Chemistry of an Antibody Interface with an eL8-Family Protein

An antibody that binds across the end of a helix must satisfy exposed backbone while accommodating the charged and nonpolar side chains around it. That is the problem at this site on a Bacillota protein containing a ribosomal protein eL8/eL30/eS12/Gadd45 domain. The structures and binding effects described here, however plausible, are computed predictions and have not been measured.

Target: MSLDDIRQAKKKTVGTNQTLKALRQPSGRVVCVYVAKDAEPRVTEPVVQLASKLGVPIEWVDTMRQLGKACGIEVGAASACILAE

Starting antibody Fv: VH: DVQLQESGPSLVKPSQTLSLTCSVTGDSVSNYAWSWIRKFPGNRLEYMGYVRFDGGVVYNPSLKSRISITRDTSKNQYYLDLNSVTTEDTATYYCANSPFDYWGQGTLVTVSA VL: DIVLTQSPATLSVTPGNSVSLSCRASQSVLRLLHWYQQKSHESPRLLIKFAKSRHSGIPSRFSGSGSGTDFTLSINSVETEDFGMYFCQQAFKLPRTFGGGTKLEIK

The two are predicted to dock like this:
């Protein structure tokens, strides 16, 4: 998965709380998680751990600014995910 | 409380397929990713691959032509098939969840003529 | 593949003394480095996740430090049940890889 994929995704979450909520859904509709390398580890580690438990692929993005921009927001994002249609 | 138990043959001949079963209790194989790891003589650990919560698989590229990981959700089991084994595949095989806080007891598989 | 080099290969210690075990990665793994203990005739046990976070039920004498390429597992006041093998494992890049291990043995 690439930054283009989350940019174009119709169903996605932006931000760590929303991404965690999506990962916790029993249906398991999360396709891919994006995590910024420069985000505070305390904030992103729960996302990484849960995605790993599920086997959901993690795409590492160099900066929060790049991820936020790809998601269409004016601020940085620590994590985000794509949901299945 | 999740428990994992490996089962399968302890001796396999070279060129045959090594087939193992992991039986999972305490949770559904549909809920998490489930892995196979092996430990060679000399204490080297190798991560072999996993099956995802949705049935997708991810393999170690070094094994990709020989490895298959599958599951049967009705039996709550997942499986390892390793084709074309050699004596270098002799190891203790573990099933585990990710990030490996539950491991099976391990089963030694010897590949010998 | 990311290579993890553990040193020393064997560490002899008298119970009550403190030790440090090293894990060095061939490229940065950020903080995605986990530590496992494996005692004789047992399955591996997760000790430390994300370089520094103790797993549930792990005694406070175990601690982890480091990020990037250099990581340390410290055991303060080693107890007799601590002898065995210790492995680091990176989860940053596929395939996930393990270090070669450090054997902690009684001096």
């Amino acid at each position: 998965m690439s930054l283009d994929d989350i940019r174009q995704a119709k169903k996605k979450t932006v931000g760590t709380n929303q991404t965690l909520k999506a990962l916790r859904q029993p249906s398991g509709r999360v396709v891919c998680v994006y995590v910024a390398k420069d985000a505070e580890p305390r904030v992103t580690e729960p996302v990484v751990q849960l995605a790993s438990k599920l086997g959901v692929p993690i795409e590492w993005v160099d900066t929060m600014r790049q991820l936020g921009k790809a998601c269409g927001i004016e601020v940085g994002a620590a994590s985000a995910c794509i949901l299945a249609e | 409380d999740v428990q994992l138990q490996e089962s399968g043959p302890s001796l396999v001949k070279p060129s045959q397929t090594l087939s193992l079963t992991c039986s999972v209790t305490g949770d559904s194989v549909s809920n998490y990713a489930w892995s196979w790891i092996r430990k060679f003589p000399g204490n080297r650990l190798e991560y072999m691959g996993y099956v995802r919560f949705d049935g997708g698989v991810v393999y170690n590229p070094s094994l990709k032509s020989r490895i298959s990981i599958t599951r049967d959700t009705s039996k709550n089991q997942y499986y390892l098939d390793l084709n074309s084994v050699t004596t270098e595949d002799t190891a203790t095989y573990y099933c585990a969840n990710s990030p490996f806080d539950y491991w099976g007891q391990g089963t030694l598989v010897t590949v010998s003529a | 593949d990311i290579v993890l080099t553990q040193s020393p290969a064997t560490l002899s210690v008298t119970p009550g003394n403190s030790v440090s075990l090293s894990c060095r990665a061939s490229q940065s793994v950020l903080r995605l480095l986990h530590w496992y203990q494996q005692k004789s005739h047992e399955s591996p046990r997760l000790l430390i996740k994300f370089a520094k976070s103790r797993h549930s039920g792990i005694p406070s004498r175990f601690s982890g430090s480091g990020s990037g390429t250099d990581f340390t597992l410290s055991i303060n006041s080693v107890e007799t049940e601590d002898f065995g093998m210790y492995f680091c494992q990176q989860a940053f890049k596929l395939p996930r890889t393990f270090g070669g291990g450090t054997k902690l043995e009684i001096k």

Numbering is sequential along each chain, and residues without a heavy-chain or light-chain label belong to the target. Initially, the heavy chain meets the helix end and adjoining loop, from Ser52 to Val56, while the light chain covers Lys37, Trp60 and the helix face from Pro41 to Gln49. Each mutant is made from, and compared with, the best design so far.

The first mutant combines heavy-chain Y32K, replacing a tyrosine that rests against Lys53, with light-chain S53V, replacing a serine that grazes Glu45. The predicted consequence is greatly weakened binding. No reliable pose emerges. Repulsion between the two lysines is plausible, although this pair cannot separate the mutations' effects.

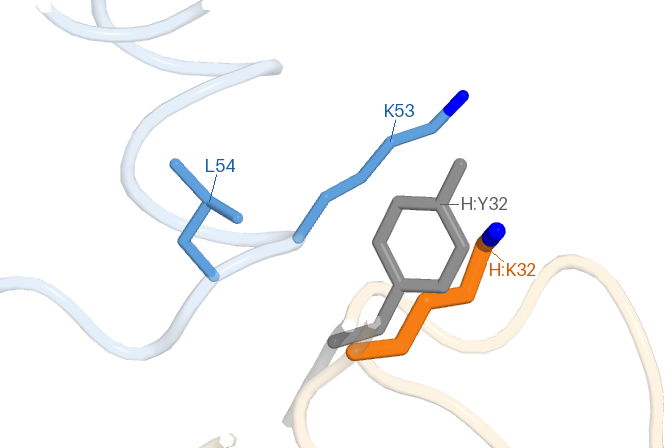
Heavy-chain Y32K is overlaid on the earlier pose near Lys53 and Leu54, with the old side chain gray, the new one orange and target residues blue. Each close-up shows one of several predicted models, with close polar atoms joined by dashes; the text follows the consensus of the predictions, so the two can differ.

Heavy-chain Y32K is next made alone, again replacing the ring beside Lys53. The mutation severely compromises predicted affinity, and the pose is again uncertain. This lysine therefore suffices for the loss, probably because it brings like charges together.

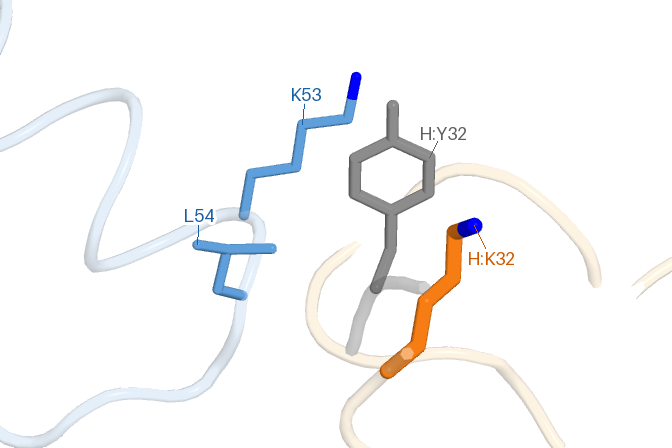
Heavy-chain Y32K is shown with Lys53 and Leu54.

Heavy-chain Y50Q and F53Y alter a tyrosine lying against Gly55 and a phenylalanine that touches Gly28, Leu54 and Val56 and shares a backbone hydrogen bond with Leu54. This mutant's computed binding is stronger than the starting design's, and both mutations are kept. Heavy-chain Tyr53 retains the Leu54 and Val56 contacts and adds a hydrogen bond to the Val30 backbone. Heavy-chain Gln50 only brushes Gly55, and heavy-chain Ser98 loses its bond to Ser52. The added bond may help, but neither mutation is isolated.

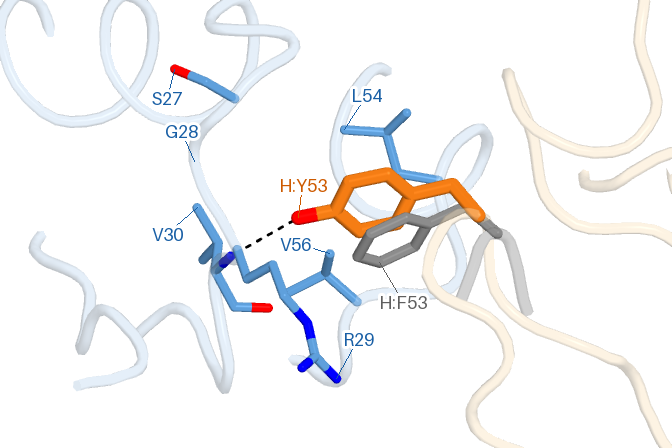
Heavy-chain F53Y is shown with Gly28, Val30, Leu54 and Val56.

Heavy-chain Y32Q and P99T replace two residues that both lean on Lys53. The predicted verdict is an improved binder, and both are carried forward. Each new side chain still meets Lys53, and heavy-chain Thr99 also reaches Ser52. Neutral polar groups may suit this exposed helix end, though the credit belongs to the pair.

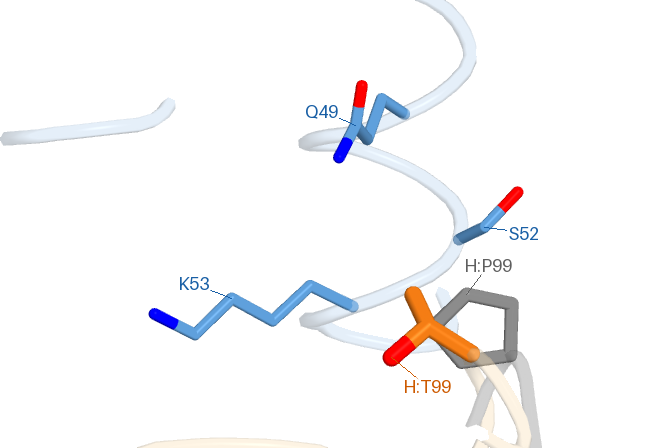
Heavy-chain P99T is shown with Gln49, Ser52 and Lys53.

Heavy-chain A33G removes the methyl group of an alanine that contacts Leu54 and forms a backbone hydrogen bond with Lys53. It leaves the modelled hold on the target much looser. The glycine makes no lasting contact, the pose shifts, and the light chain loses contacts with Pro41 and Glu45. The methyl group probably supplies packing and restrains the bonding backbone.

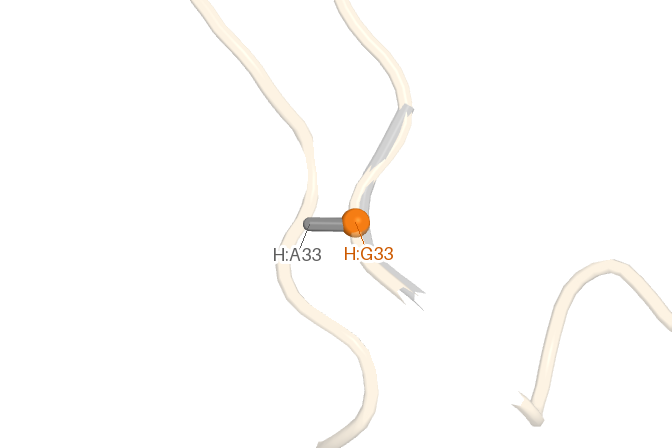
Heavy-chain A33G is shown with the old binder overlaid on the new pose and no target residue close enough to draw.

Heavy-chain S98A removes the hydroxyl from a serine now only just touching Ser52. The predicted consequence is sharply weakened binding, with no dependable pose. So slight a contact does not explain this; the hydroxyl may support its own loop or bond intermittently to the helix end.

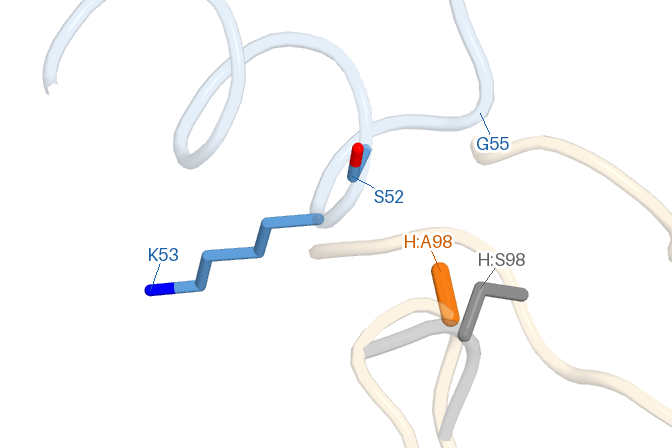
Heavy-chain S98A is overlaid on the earlier pose near Ser52, Lys53 and Gly55.

Light-chain L32I exchanges a leucine that sits against Val48 and Trp60 for its isomer. The mutation greatly compromises expected affinity. The antibody adopts a different pose, with the isoleucine against Val31. Branching next to the backbone may fit the original site poorly.

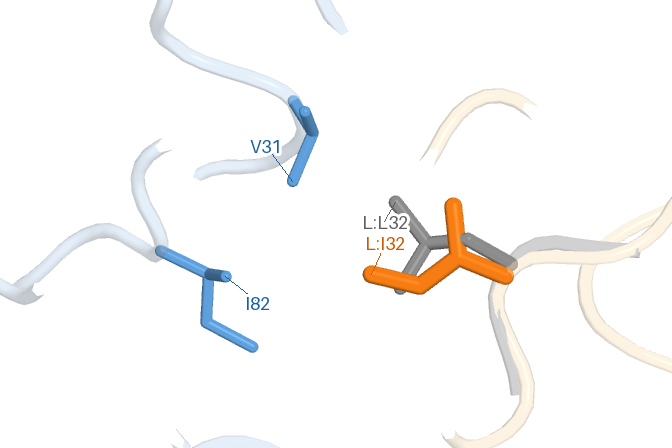
Light-chain L32I is shown near Val31 and Ile82, with the old binder overlaid on the new pose.

Heavy-chain Q50S and R52Y change two neighbours of Gly55. In this comparison's model, the glutamine hydrogen-bonds to the Gly55 backbone, while the arginine touches Gly55 and bonds to the Val30 backbone. Computed binding is far weaker than that of the best design so far. The serine loses contact and the tyrosine merely rests on Gly55. Losing both hydrogen bonds is a likely cause, though their shares are unknown.

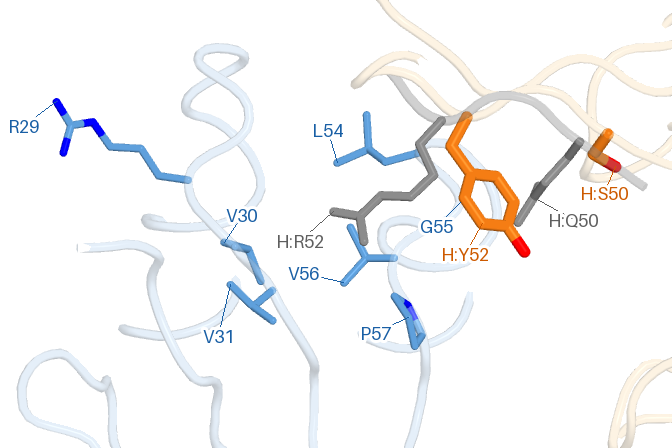
Heavy-chain R52Y and Q50S are shown with Val30, Val31 and Gly55.

Light-chain L32E puts an acid in place of the leucine touching Val48 and Trp60. The predicted verdict is a better binder, and the mutation is kept. The glutamate contacts Trp60 but not Val48, with no new salt bridge, so its contacts do not explain the gain. Like leucine, it does avoid branching next to the backbone.

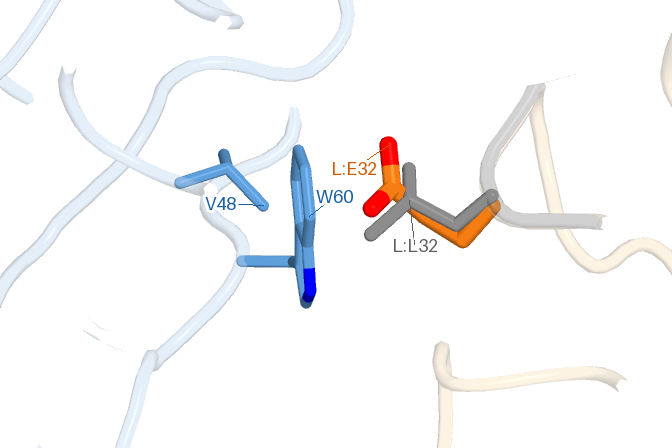
Light-chain L32E is shown with Val48 and Trp60.

Heavy-chain A33M lengthens the alanine that bonds to the Lys53 backbone and touches Leu54. It leaves the predicted hold far looser, and no convincing pose is found. Methionine is probably too long for a place where two backbones approach so closely.

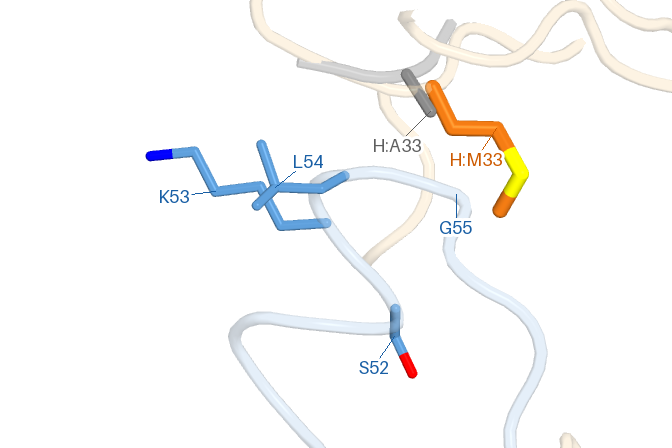
Heavy-chain A33M is shown with Ser52, Lys53, Leu54 and Gly55.

Heavy-chain Q50Y restores the original tyrosine where glutamine, here, scarcely reaches Gly55. Binding is predicted to be preserved, and the mutation is not adopted. The tyrosine covers Gly55 and bonds to its backbone, heavy-chain Arg52 moves its bonding from Gly55 to the Val30 and Val31 backbones, and heavy-chain Asp54 meets Arg29. These arrangements appear roughly interchangeable.

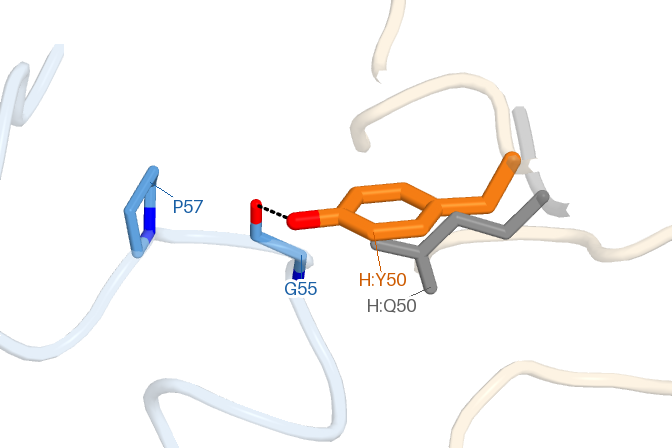
Heavy-chain Q50Y is shown with Gly55 and Pro57.

Heavy-chain A33F places a ring at the alanine facing Lys53 and Leu54. The mutation severely compromises computed affinity and yields no trustworthy pose. Alongside glycine and methionine, it suggests a space that needs a methyl group and admits little more.

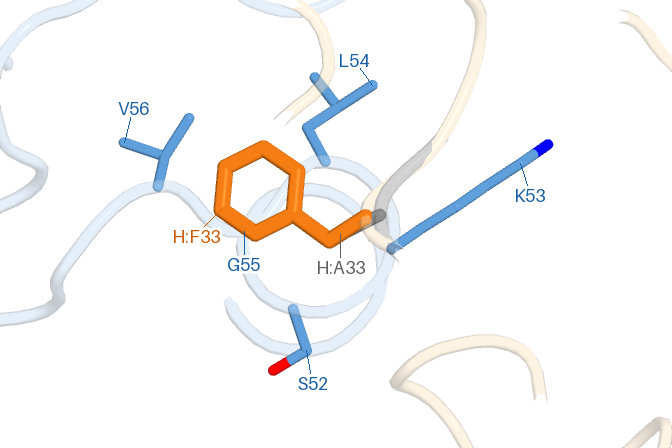
Heavy-chain A33F is overlaid on the earlier pose near Lys53, Leu54 and Gly55.

Heavy-chain S98T alters the serine grazing Ser52, while light-chain F50G removes a ring spanning Glu45, Val48 and Gln49. Predicted binding is on par with the best design so far, and neither mutation is kept. The threonine bonds to the Ser52 and Lys53 backbones, and the glycine makes no stable contact. Heavy-chain Gln50 bonds to Gly55 as heavy-chain Arg52 switches to Val30 and Val31. New bonds may offset lost packing, or the ring may contribute little.

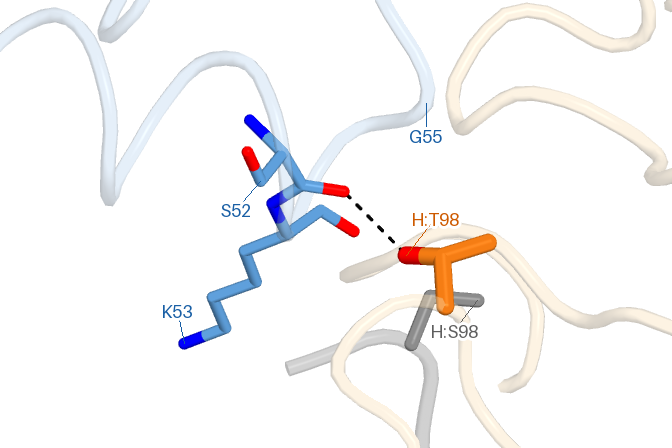
Heavy-chain S98T is shown with Ser52, Lys53 and Gly55.

Heavy-chain Y53D replaces the tyrosine that touches Leu54 and bonds to it backbone to backbone, and light-chain F92Y modifies a ring against Trp60. The predicted verdict is an equivalent binder, so neither is retained. The aspartate preserves both Leu54 interactions, suggesting that the backbone matters more here than the ring. Light-chain Tyr92 keeps Trp60 and adds a hydrogen bond to Lys37, without net benefit to the pair.

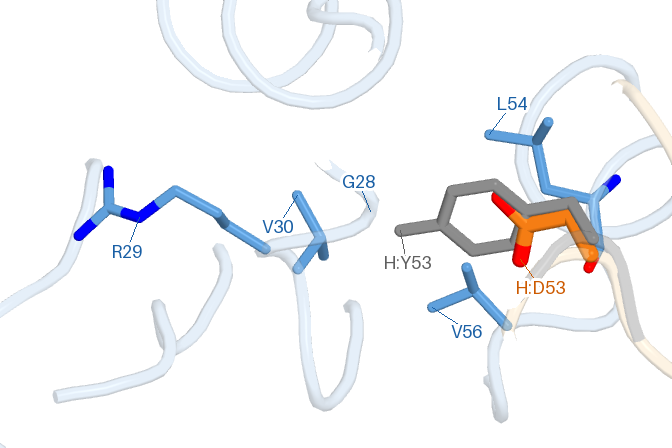
Heavy-chain Y53D is shown with Arg29, Val30, Leu54 and Val56.

Heavy-chain R52T shortens the arginine that covers Gly55 and bonds to its backbone, while light-chain E32L restores leucine at the glutamate touching Trp60. Together they leave the modelled hold much looser. The pose shifts, the threonine loses contact, the leucine only skims Val30, Val31 and Ala84, and light-chain Leu30 leaves Lys37. Leucine supported the original pose earlier, which casts suspicion on losing the arginine, although the reversal probably costs something too.

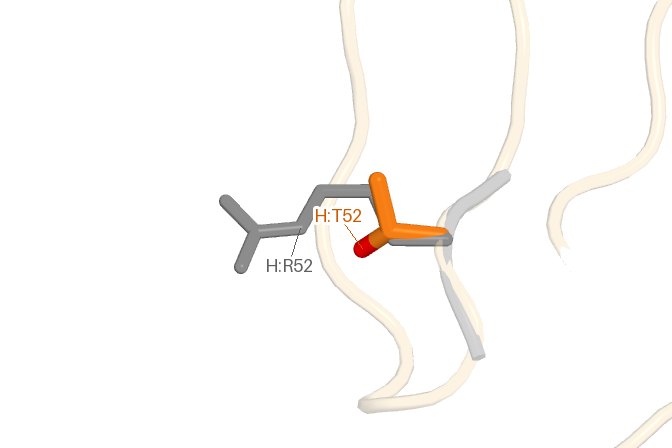
Heavy-chain R52T is shown with the old binder overlaid on the new pose and no target residue within drawing range.

Heavy-chain T99Y enlarges the threonine against Ser52 and Lys53, and light-chain R31V removes an arginine that touches Pro41 and forms a salt bridge with Glu45. The expected consequence is weakened binding. The tyrosine meets Gln49 instead, and the valine has no persistent contact. Either loss could be responsible; a new backbone bond from light-chain Phe92 to Trp60 and the switch of heavy-chain Arg52 to Val30 do not compensate.

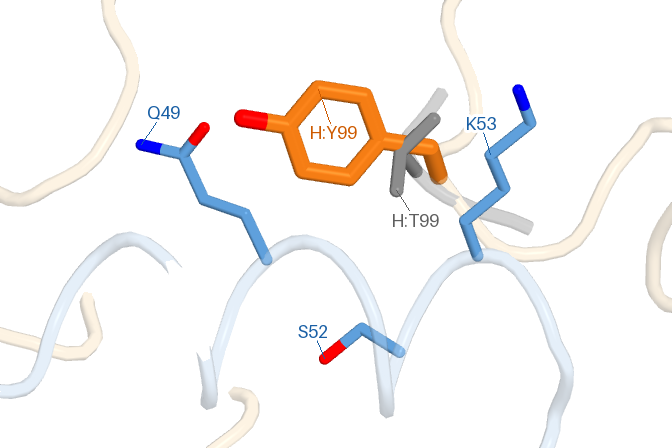
Heavy-chain T99Y is shown with Gln49, Ser52 and Lys53.

Heavy-chain Y53F removes the hydroxyl from the tyrosine at Leu54, and light-chain S53G trims the serine grazing Glu45. The mutations spare predicted affinity and are not carried forward. The phenylalanine keeps both Leu54 interactions and touches Val56, while the glycine loses contact. Neither hydroxyl seems essential in this design.

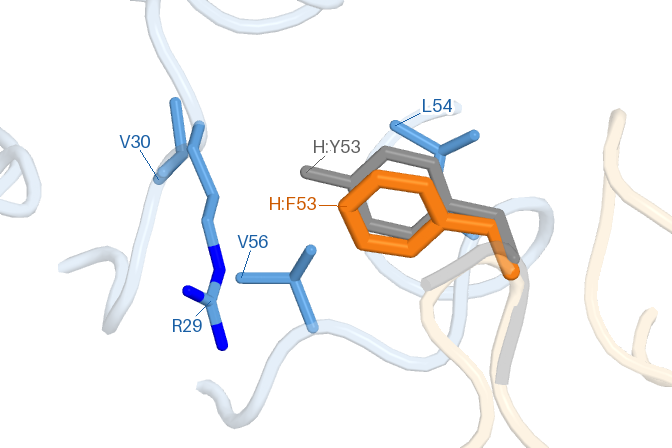
Heavy-chain Y53F is shown with Arg29, Val30, Leu54 and Val56.

Heavy-chain V57P changes a valine with no consistent target contact. Computed binding matches that of the best design so far, which stands. The proline also stays clear of the target, probably explaining the tolerance. Heavy-chain Gln50 bonds to Gly55, heavy-chain Arg52 again switches to Val30 and Val31, and light-chain Phe50 leaves Glu45.

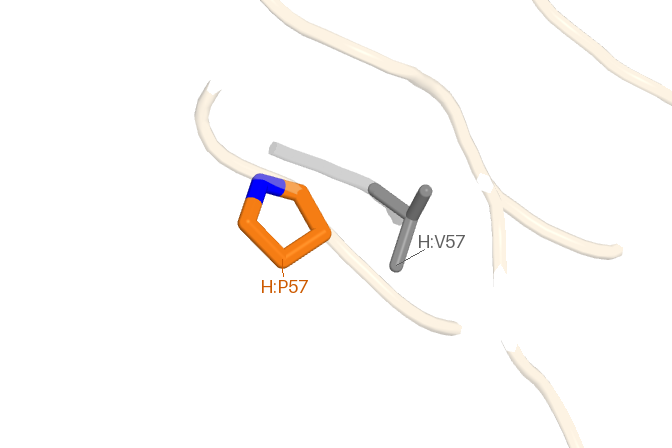
Heavy-chain V57P is shown with no target residue near enough to draw.

The best design overall carries heavy-chain Y32Q, Y50Q, F53Y and P99T with light-chain L32E. It is predicted to bind far better than the starting antibody, through a confidently modelled interface.

Final antibody Fv: VH: DVQLQESGPSLVKPSQTLSLTCSVTGDSVSNQAWSWIRKFPGNRLEYMGQVRYDGGVVYNPSLKSRISITRDTSKNQYYLDLNSVTTEDTATYYCANSTFDYWGQGTLVTVSA VL: DIVLTQSPATLSVTPGNSVSLSCRASQSVLRELHWYQQKSHESPRLLIKFAKSRHSGIPSRFSGSGSGTDFTLSINSVETEDFGMYFCQQAFKLPRTFGGGTKLEIK

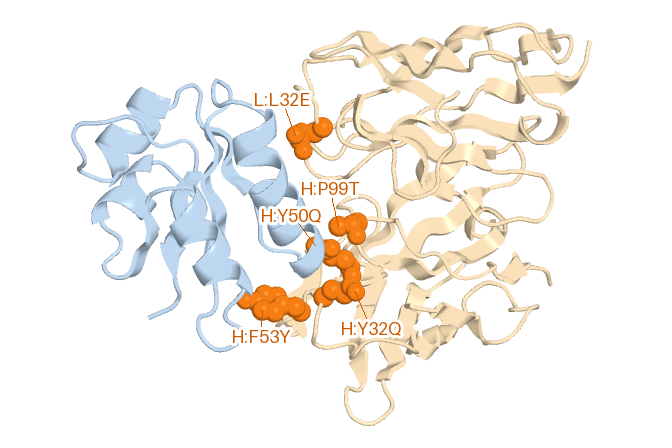
The final complex is shown with the target pale blue, the binder pale orange and side chains that differ from the start as orange spheres.

The predictions favor a binder anchored to the backbone from Ser52 to Gly55. Heavy-chain position 33 calls for alanine, while position 53 bonds to Leu54 with varied side chains. Beside Lys53, neutral glutamine and threonine are favored together at heavy-chain positions 32 and 99, with a small hydroxyl-bearing residue at 98. Heavy-chain Arg52 appears worth keeping for its reach to the loop backbones, alongside glutamine or tyrosine at heavy-chain position 50.

Around Trp60, the models favor light-chain Glu32, accompanied by light-chain Leu30 and an aromatic residue at 92. Light-chain Arg31 complements Glu45, although its value is not isolated. They disfavor lysine at heavy-chain position 32, glycine or bulk at 33, loss of the hydroxyl at 98, and isoleucine at light-chain position 32.